The target is the immunity MXAN-0049 protein domain-containing protein from Capnocytophaga.

Target sequence, possibly a single domain: MWYFLISNSDSYIEIQGSYDRVRNIFFSNQREPIENLELIAIAQEGLTKEILLEVDYLEDVIMGGIPVFSARFKEVIQPHLNGEMDFVPCKVLVKNDSYLFYAVRINTIMPIIDYEKSGHRELARGGTIIDDPIIIKEDIDPNLLIVRDAKYMSNFVVSNTLKKLIEKENLKVGFYRD

Starting binder sequence: MKTQEEKKQEVLDRIKASDESEEIKAFAEDLLDVLVELGGDPKALERKVSKGDPAQDQALVVVFRLGPDVFN

Folding the sequences together gives this model.
């Protein structure tokens, strides 16, 4: 069983920087080194410091393929990983304060969307996008923890195994299936 | 207060005035139509677009550079 992540309530940020550069860091098949990268994100309307201290997952308002997790998430989840996630420091700004979170590059990449069964839309000028319903393949290796789609790379899913670990550690991360 | 159509027209004008190729402008205009159908939600649009086609990649960049400050 595979799940999308969803923010709990007003948990939105805007990662600062050129959209081109941020995409190249997190979605490129030629993975740039991230060792010295640091990001800044601005908390969006409604994300107060009280909410920020209670949540473990934040969403960027533009780029859905870059999950941002709390420092506690990194501390308790990282020992279970074998390279599936690269954690990039992300300073979240709320008024005059800053809070350390981590933007994640997902390194496990394969077809997870069933491109034949999912909705398609041909655009007027010849391009094609996927459209609802977006169908997740049923034959994804159940031993994987987190996987990003090879073609529609803003889409990623977490396994039931990772979901249960997140819940066991009482991390405040939401899940849904279509 | 701007209407959804006024917001769309403002972004469309910015796309047409940009330095991008005509091919990229055409894709960006189509993606703007989809963005408007999605209620101006850039994240909803991004999940639907393939990454790896250079023209589509750049068109998405154009829409997100020119659109979010009008819809957000």
């Amino acid at each position: 069983m595979w799940y999308f992540l969803i923010s709990n309530s007003d948990s939105y940020i805007e990662i600062q920087g050129s959209y081109d550069r941020v995409r190249n860091i997190f979605f490129s098949n030629q993975r740039e080194p991230i060792e010295n990268l640091e990001l800044i994100a601005i908390a969006q309307e409604g994300l107060t410091k009280e909410i920020l201290l209670e949540v473990d997952y934040l969403e960027d308002v533009i780029m859905g393929g870059i999950p941002v997790f709390s420092a506690r998430f990194k501390e308790v989840i990282q020992p279970h990983l074998n390279g599936e996630m690269d954690f990039v420091p992300c300073k979240v700004l709320v008024k005059n304060d800053s809070y350390l979170f981590y933007a994640v590059r997902i390194n496990t990449i394969m077809p997870i969307i069933d491109y034949e069964k999912s909705g398609h839309r041909e655009l007027a000028r010849g391009g094609t996008i996927i459209d609802d319903p977006i169908i997740i393949k049923e034959d994804i290796d159940p031993n994987l923890l987190i996987v990003r789609d090879a073609k529609y790379m803003s889409n990623f899913v977490v396994s039931n195994t990772l979901k249960k670990l997140i819940e066991k550690e009482n991390l405040k991360v939401g899940f849904y299936r279509d | 207060m701007k209407t959804q159509e006024e917001k769309k027209q403002e972004v469309l004008d910015r796309i047409k005035a940009s330095d991008e190729s005509e091919e990229i402008k055409a894709f960006a205009e189509d993606l703007l139509d989809v963005l408007v159908e999605l209620g101006g939600d850039p994240k909803a649009l991004e999940r639907k677009v393939s990454k790896g086609d250079p023209a589509q990649d750049q068109a998405l960049v154009v829409v997100f550079r020119l659109g979010p400050d009008v819809f957000n």

Every structure described here, and every gain or loss in binding, is a computational estimate rather than a measurement.

## Positions 26, 30 and 46

What happens when the binder's Ala26 goes to Gln and Asp30 to Tyr in helix 2, and Glu46 to Leu in helix 3? The design is a far poorer predicted binder, so the starting sequence remains the incumbent.

Originally, Ala26 rests against target Arg125, while Asp30 forms a salt bridge with that arginine and hydrogen-bonds to its loop's backbone. Glu46 hydrogen-bonds to target Tyr19, Ser154 and the Gly64 backbone. The mutant cannot be placed reliably on the target, but losing these polar anchors is a plausible cause.

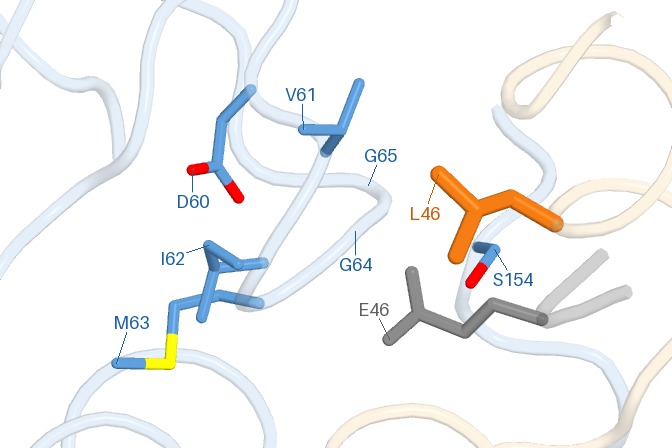
Glu46 to Leu near target Gly64 and Ser154, with the old side chain gray, the new one orange and target residues blue. These views use one predicted model apiece and draw its polar contacts as dashes; the text goes by what most predictions agree on, which may be fewer bonds.

## Positions 29, 30 and 34

How does helix 2 respond to Glu29 to Tyr, Asp30 to Phe and Val34 to Glu? The combination is predicted to diminish binding and is set aside.

Glu34 gains a salt bridge with target Arg121, and Phe30 lies against target Leu123 and Ile129. However, the salt bridges from positions 29 and 30 to target Arg125 disappear, along with the hydrogen bonds to its loop. That loop seems to prefer acidic partners to aromatic ones.

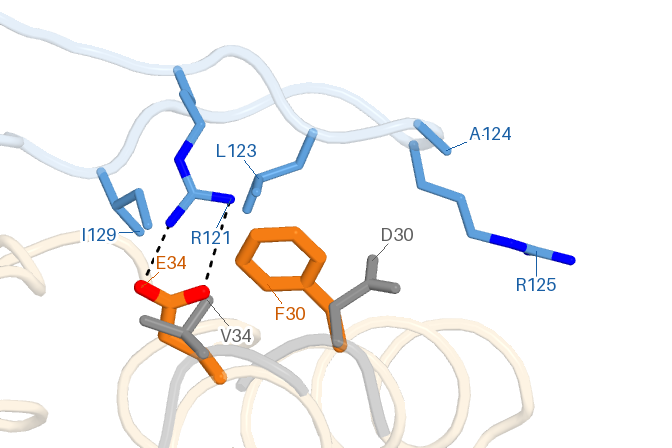
Asp30 to Phe and Val34 to Glu, with target Arg121, Leu123, Arg125 and Ile129.

## Positions 48, 50 and 64

What about Lys48 to Arg in helix 3, Ser50 to Gln in the following loop and Phe64 to Leu in helix 4? This is a better predicted binder and becomes the incumbent.

Like the lysine, Arg48 pairs with target Asp131 and Asp132 and shares a backbone hydrogen bond with target Ile130. Gln50 still sits against target Lys151 and Tyr152, while Leu64 keeps target Ile62 but leaves Tyr19. Nearby, the binder's Arg47 gains a salt bridge with target Asp178. Such similar contacts do not reveal which mutation helps.

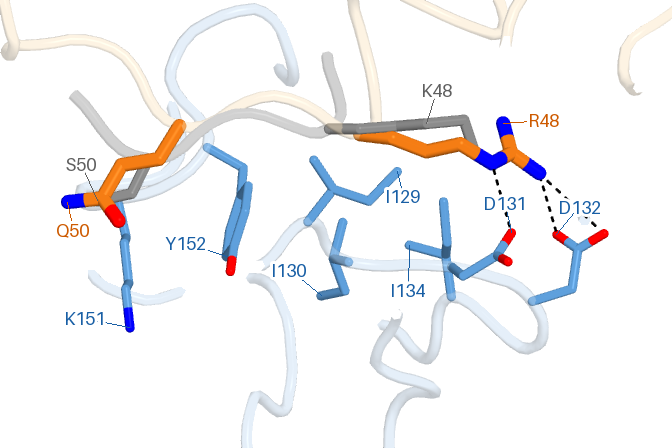
Lys48 to Arg and Ser50 to Gln, with target Ile130, Asp131, Asp132, Lys151 and Tyr152.

## Positions 47, 57 and 61

Where do Arg47 to Asp in helix 3, with Asp57 to Trp and Val61 to Leu in helix 4, leave the binder? They give a poorer predicted binder and are dropped.

Asp47 keeps a backbone hydrogen bond to target Asn155 but loses the arginine's contacts with target Ile134 and Asp178. Trp57 spreads across target Tyr19, Arg23 and Met63, giving up the salt bridge to Arg23. Leu61 still meets target Tyr19. The added bulk apparently cannot repay the lost charge pairing.

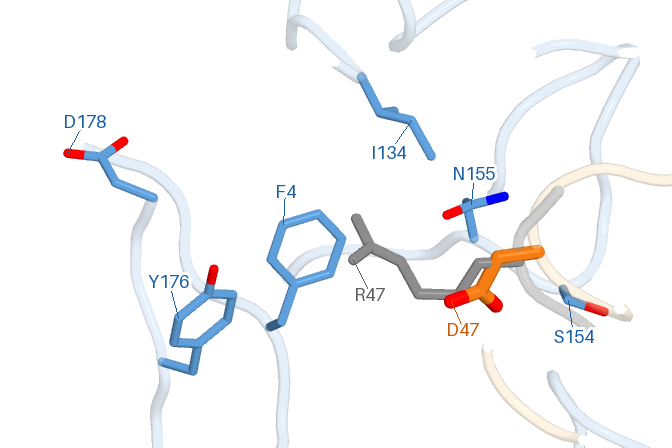
Arg47 to Asp, with target Ile134, Asn155 and Asp178.

## Positions 46, 57 and 65

What follows from Glu46 to Arg, Asp57 to Phe and, further along helix 4, Arg65 to Asp? Binding is predicted to diminish, and the incumbent stays.

Arg46 adds a hydrogen bond to the backbone of target Val61. Phe57 touches target Tyr19, Arg23 and Phe27 but cannot form a salt bridge, and Asp65 brings negative charge close to target Glu14. Those last changes may outweigh any gain at 46.

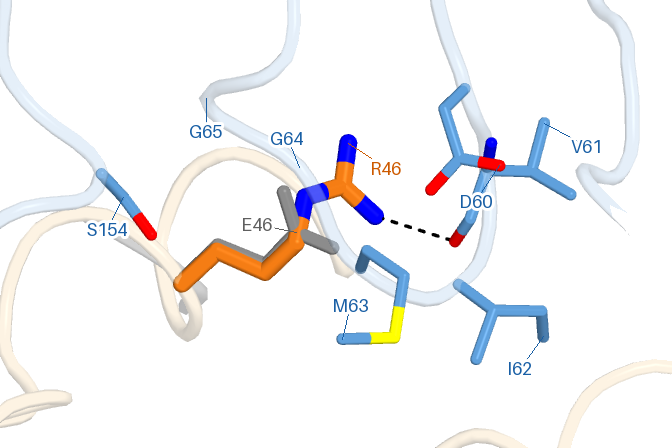
Glu46 to Arg, with target Val61, Gly64 and Ser154.

## Position 68

What does Pro68 to Ile, in helix 4, do alone? It is predicted to boost binding, and the incumbent now carries it.

The proline has no consistent contact with the target, whereas isoleucine settles against target Val61. This hydrophobic contact is the likely benefit, although removing a proline may also steady the helix.

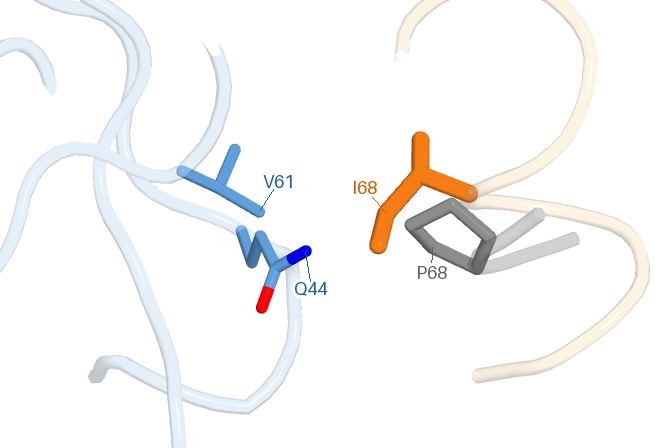
Pro68 to Ile, with target Gln44 and Val61.

## Positions 41, 46 and 48

How does the binder take Asp41 to Thr, in the loop before helix 3, with Glu46 to Asp and Arg48 to Asn? Predicted binding is greatly diminished, and none is kept.

The binder shifts on the target. Thr41 loses a marginal contact with target Tyr12, and Asp46 no longer holds target Gly64 or Ser154. Asn48 only grazes target Asp131 and Asp132, without the arginine's salt bridges or backbone bond to target Ile130. These smaller side chains probably leave helix 3 poorly anchored.

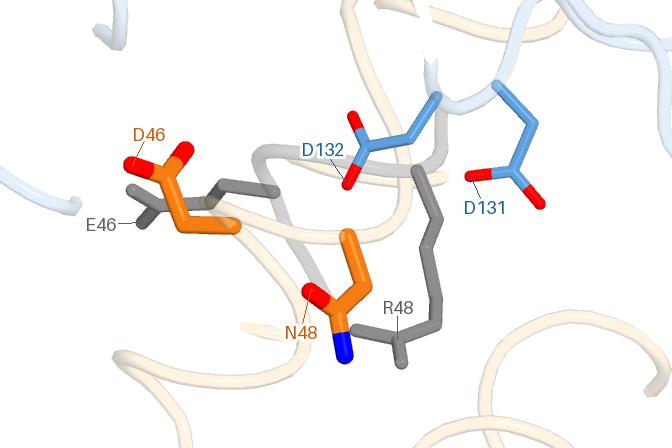
Arg48 to Asn and Glu46 to Asp, with target Asp131 and Asp132 and the old binder overlaid on the new pose.

## Positions 34, 51 and 64

What comes of Val34 to Met, the loop mutation Lys51 to Leu, and Leu64 back to Phe? The result is a much poorer predicted binder, leaving the incumbent in place.

Met34 adds contact with target Arg121, and Phe64 leans on target Val61. Leu51 still lies against target Phe27 and Met153, but the lysine's hydrogen bonds to the backbone of target Met63 and Lys151 are gone. This site may need a polar tip as well as a hydrocarbon stem.

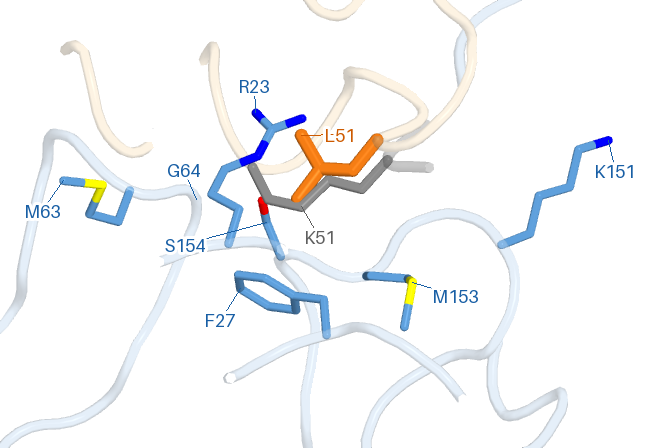
Lys51 to Leu, with target Phe27, Met63, Lys151 and Met153.

## Positions 43, 48 and 68

What if Lys43 goes to Pro in helix 3, Arg48 to Gln and Ile68 to Lys? Together they are predicted to diminish binding, so they are discarded.

Lys68 gains a salt bridge with target Glu14, but Pro43 forfeits the one with target Glu59. Gln48 hydrogen-bonds to target Ile130 and Asp131 yet has no charge to offer Asp131 and Asp132. Neutral hydrogen bonds appear to be an incomplete substitute at this acidic patch.

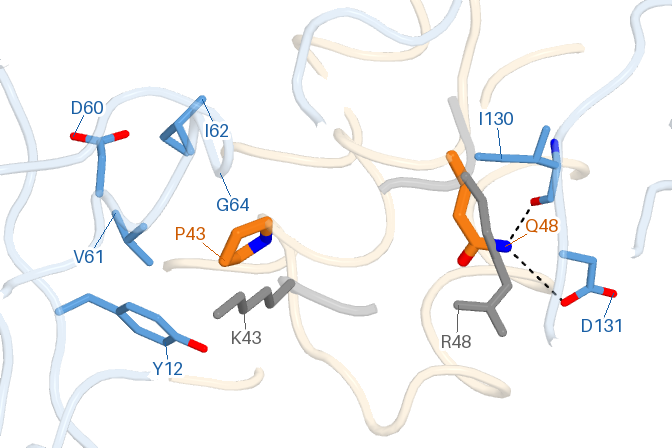
Arg48 to Gln and Lys43 to Pro, with target Tyr12, Val61, Ile130 and Asp131.

## Positions 46, 47 and 58

How do Glu46 to Asp, Arg47 to Lys and, in helix 4, Gln58 to Arg compare with the incumbent? They make a poorer predicted binder and go no further.

Asp46 hydrogen-bonds to target Ser154 but leaves Gly64, and Arg58 loses a faint contact with target Tyr19. Lys47 finds target Tyr176 while losing Ile134 and Asp178, which suggests that positive charge alone does not reproduce arginine's fit.

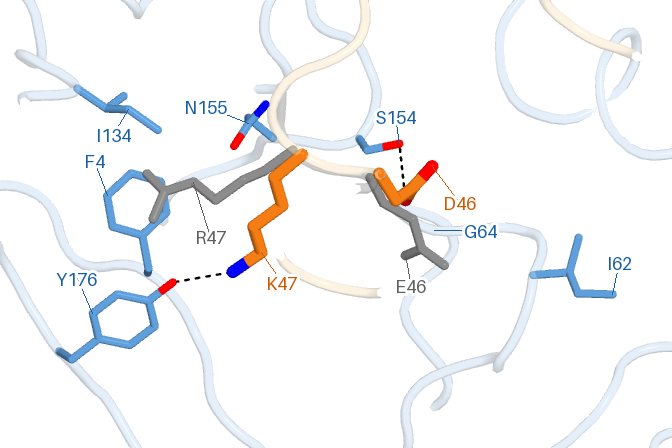
Arg47 to Lys and Glu46 to Asp, with target Gly64, Ile134, Ser154, Asn155 and Tyr176.

## Positions 48, 50 and 65

What is the effect of Arg48 to His, Gln50 to Glu and Arg65 to Ser? The set is predicted to diminish binding, and the incumbent holds.

Glu50 keeps the same neighbors, target Lys151 and Tyr152. His48, shorter and mostly uncharged, hydrogen-bonds to target Asp132 but loses the salt bridges. Ser65 gives up the pairing that Arg65 makes with target Glu14 in the incumbent. Removing positive charge opposite target acids is the likely cost.

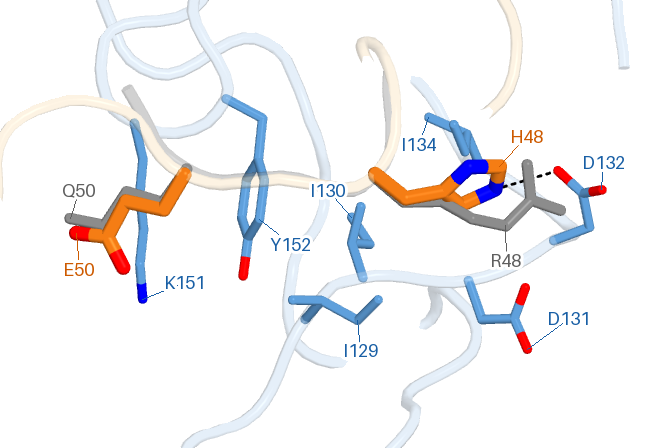
Arg48 to His and Gln50 to Glu, with target Asp131, Asp132, Lys151 and Tyr152.

## Positions 47, 51 and 52

What do Arg47 to Thr and the loop mutations Lys51 to Phe and Gly52 to Gln bring? This design is a far poorer predicted binder and is not retained.

Thr47 stays beside target Asn155 but misses Ile134 and Asp178. Phe51 contacts target Arg23, Phe27 and Met153 yet, like leucine earlier, loses the hydrogen bonds to the target's backbone. Gln52 finds no lasting partner. The losses at 47 and 51 offer the readiest explanation.

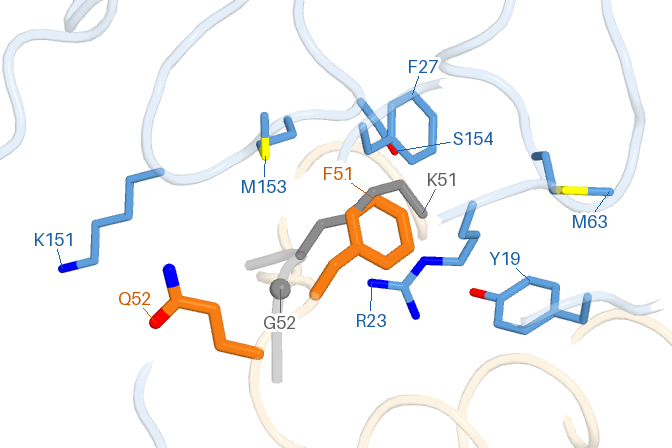
Lys51 to Phe and Gly52 to Gln, with target Arg23, Phe27, Met63 and Met153.

## Position 57

What happens with only Asp57 to Asn? The mutation is predicted to diminish binding, so aspartate stays.

Asn57 still touches target Arg23 but loses the salt bridge to it and the contact with target Tyr19. Because the two side chains are nearly the same size, this is the cleanest hint that negative charge matters here.

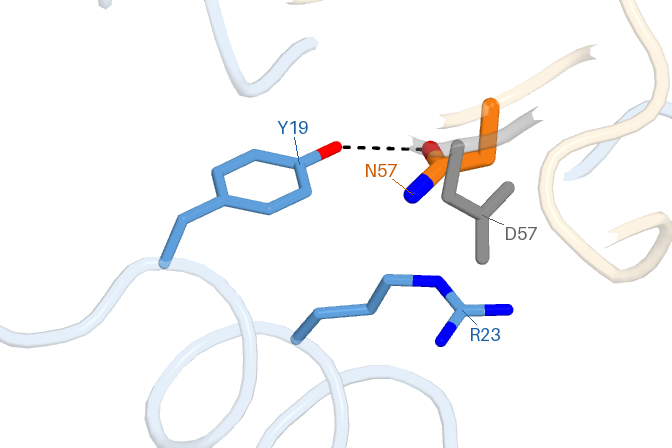
Asp57 to Asn, with target Tyr19 and Arg23.

## Positions 43, 48 and 57

How does the binder fare with Lys43 to Phe, Arg48 to Phe and Asp57 to Glu? Predicted binding diminishes sharply, and the incumbent is unchanged.

Glu57 preserves the salt bridge with target Arg23. Phe43 rests on target Glu59, and Phe48 covers target Asp131 and Asp132 along with nearby isoleucines. Neither ring can pair with those charges, so the damage probably comes from placing hydrophobic groups over acids.

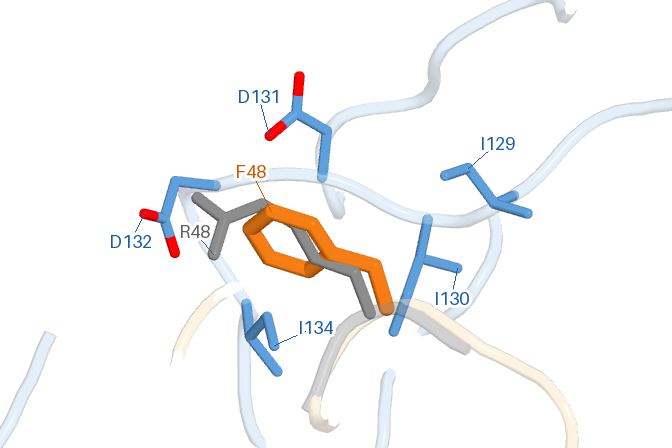
Arg48 to Phe, with target Ile129, Ile130, Asp131, Asp132 and Ile134.

## Positions 42, 47 and 57

What about Pro42 to Phe in helix 3, with Arg47 to Tyr and Asp57 to Tyr? A much poorer predicted binder results, and all are left behind.

The binder changes position, and Phe42 loses the proline's contacts with target Tyr12 and Val61. Tyr47 lies against target Ser154 and Asn155 without pairing with Asp178, while Tyr57 touches target Arg23 without a salt bridge. Lost charge pairs and awkward bulk could both contribute.

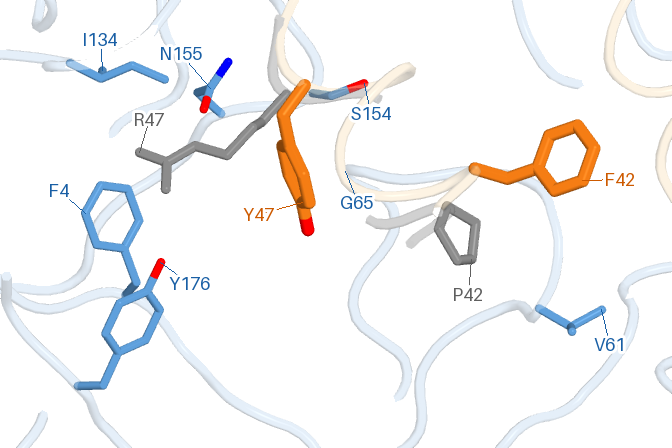
Arg47 to Tyr and Pro42 to Phe, with target Val61, Ser154, Asn155 and Asp178's neighbor Tyr176.

## Positions 48, 50 and 61

Where do Arg48 to Ala, Gln50 to Met and Val61 to Asn lead? They are predicted to diminish binding greatly and are not adopted.

Met50 still meets target Lys151 and Tyr152, and Asn61 remains on target Tyr19, though it is now polar. Ala48 keeps only the backbone bond to target Ile130. The arginine's missing salt bridges and isoleucine contacts are the likeliest cause.

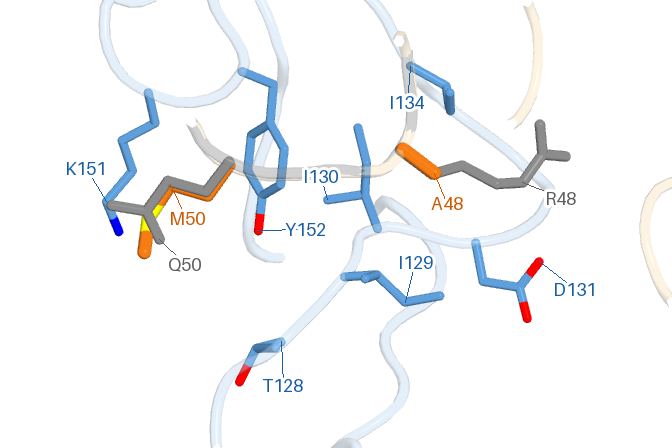
Arg48 to Ala and Gln50 to Met, with target Ile130, Asp131, Lys151 and Tyr152.

## Positions 27, 46 and 52

What happens when the binder's Phe27 goes to Lys in helix 2, Glu46 to Asn and Gly52 to Leu? The design is a better predicted binder and takes over as the incumbent.

Lys27 trades contact with target Leu123 for a hydrogen bond to the backbone of target Arg125, and the binder's Asp30 gains one to target Gly126. Asn46 keeps target Gly64 and Ser154 and adds a hydrogen bond to the backbone of target Val61. Leu52 rests on target Met153. Any of these could help, although Arg46 made the same Val61 bond in a poorer design.

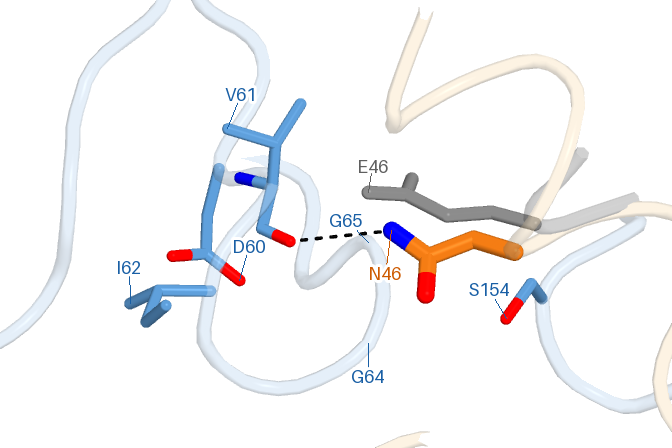
Glu46 to Asn, with target Val61, Gly64 and Ser154.

## What the target asks of a binder

This last incumbent is the best design overall and a far better predicted binder than the start, with a confidently modelled interface. It carries Phe27 to Lys, Glu46 to Asn, Lys48 to Arg, Ser50 to Gln, Gly52 to Leu, Phe64 to Leu and Pro68 to Ile.

Final binder sequence: MKTQEEKKQEVLDRIKASDESEEIKAKAEDLLDVLVELGGDPKALNRRVQKLDPAQDQALVVVLRLGIDVFN

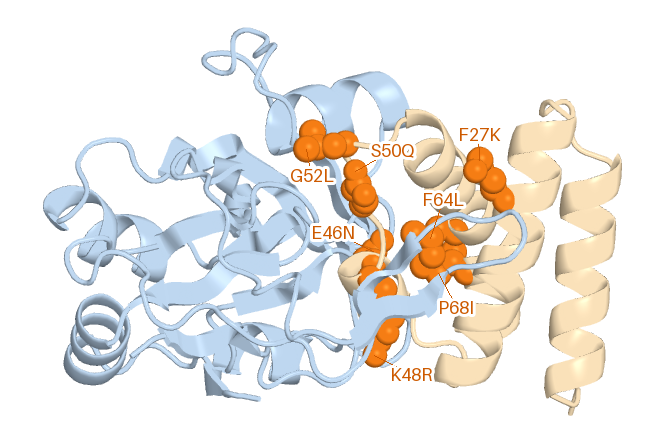
The final complex, with the target pale blue, the binder pale orange and side chains that differ from the start as orange spheres.

The predictions favor matching the target's charges. Acidic binder residues at 29 and 30 meet target Arg125, Glu37 meets target Arg121, and Asp57 meets target Arg23. Lys43 faces target Glu59, and a long basic side chain at 48 serves target Asp131 and Asp132. They also favor arginine at 47, against target Ile134 and Asn155, and lysine at 51, against target Phe27 and Met153.

Lys27 and Asn46 supply hydrogen bonds to the target's backbone. Nonpolar side chains suit the hydrophobic spots: the binder's Pro42 and Ile68 on target Val61, Leu52 on target Met153, and Val61 on target Tyr19. Only positions 57 and 68 are tested alone, so the other preferences are less certain.

Above all, the predictions argue against neutralizing or reversing paired charges, shortening the side chains at 47 and 48, and replacing polar anchors with aromatic rings, even where a ring touches more of the target.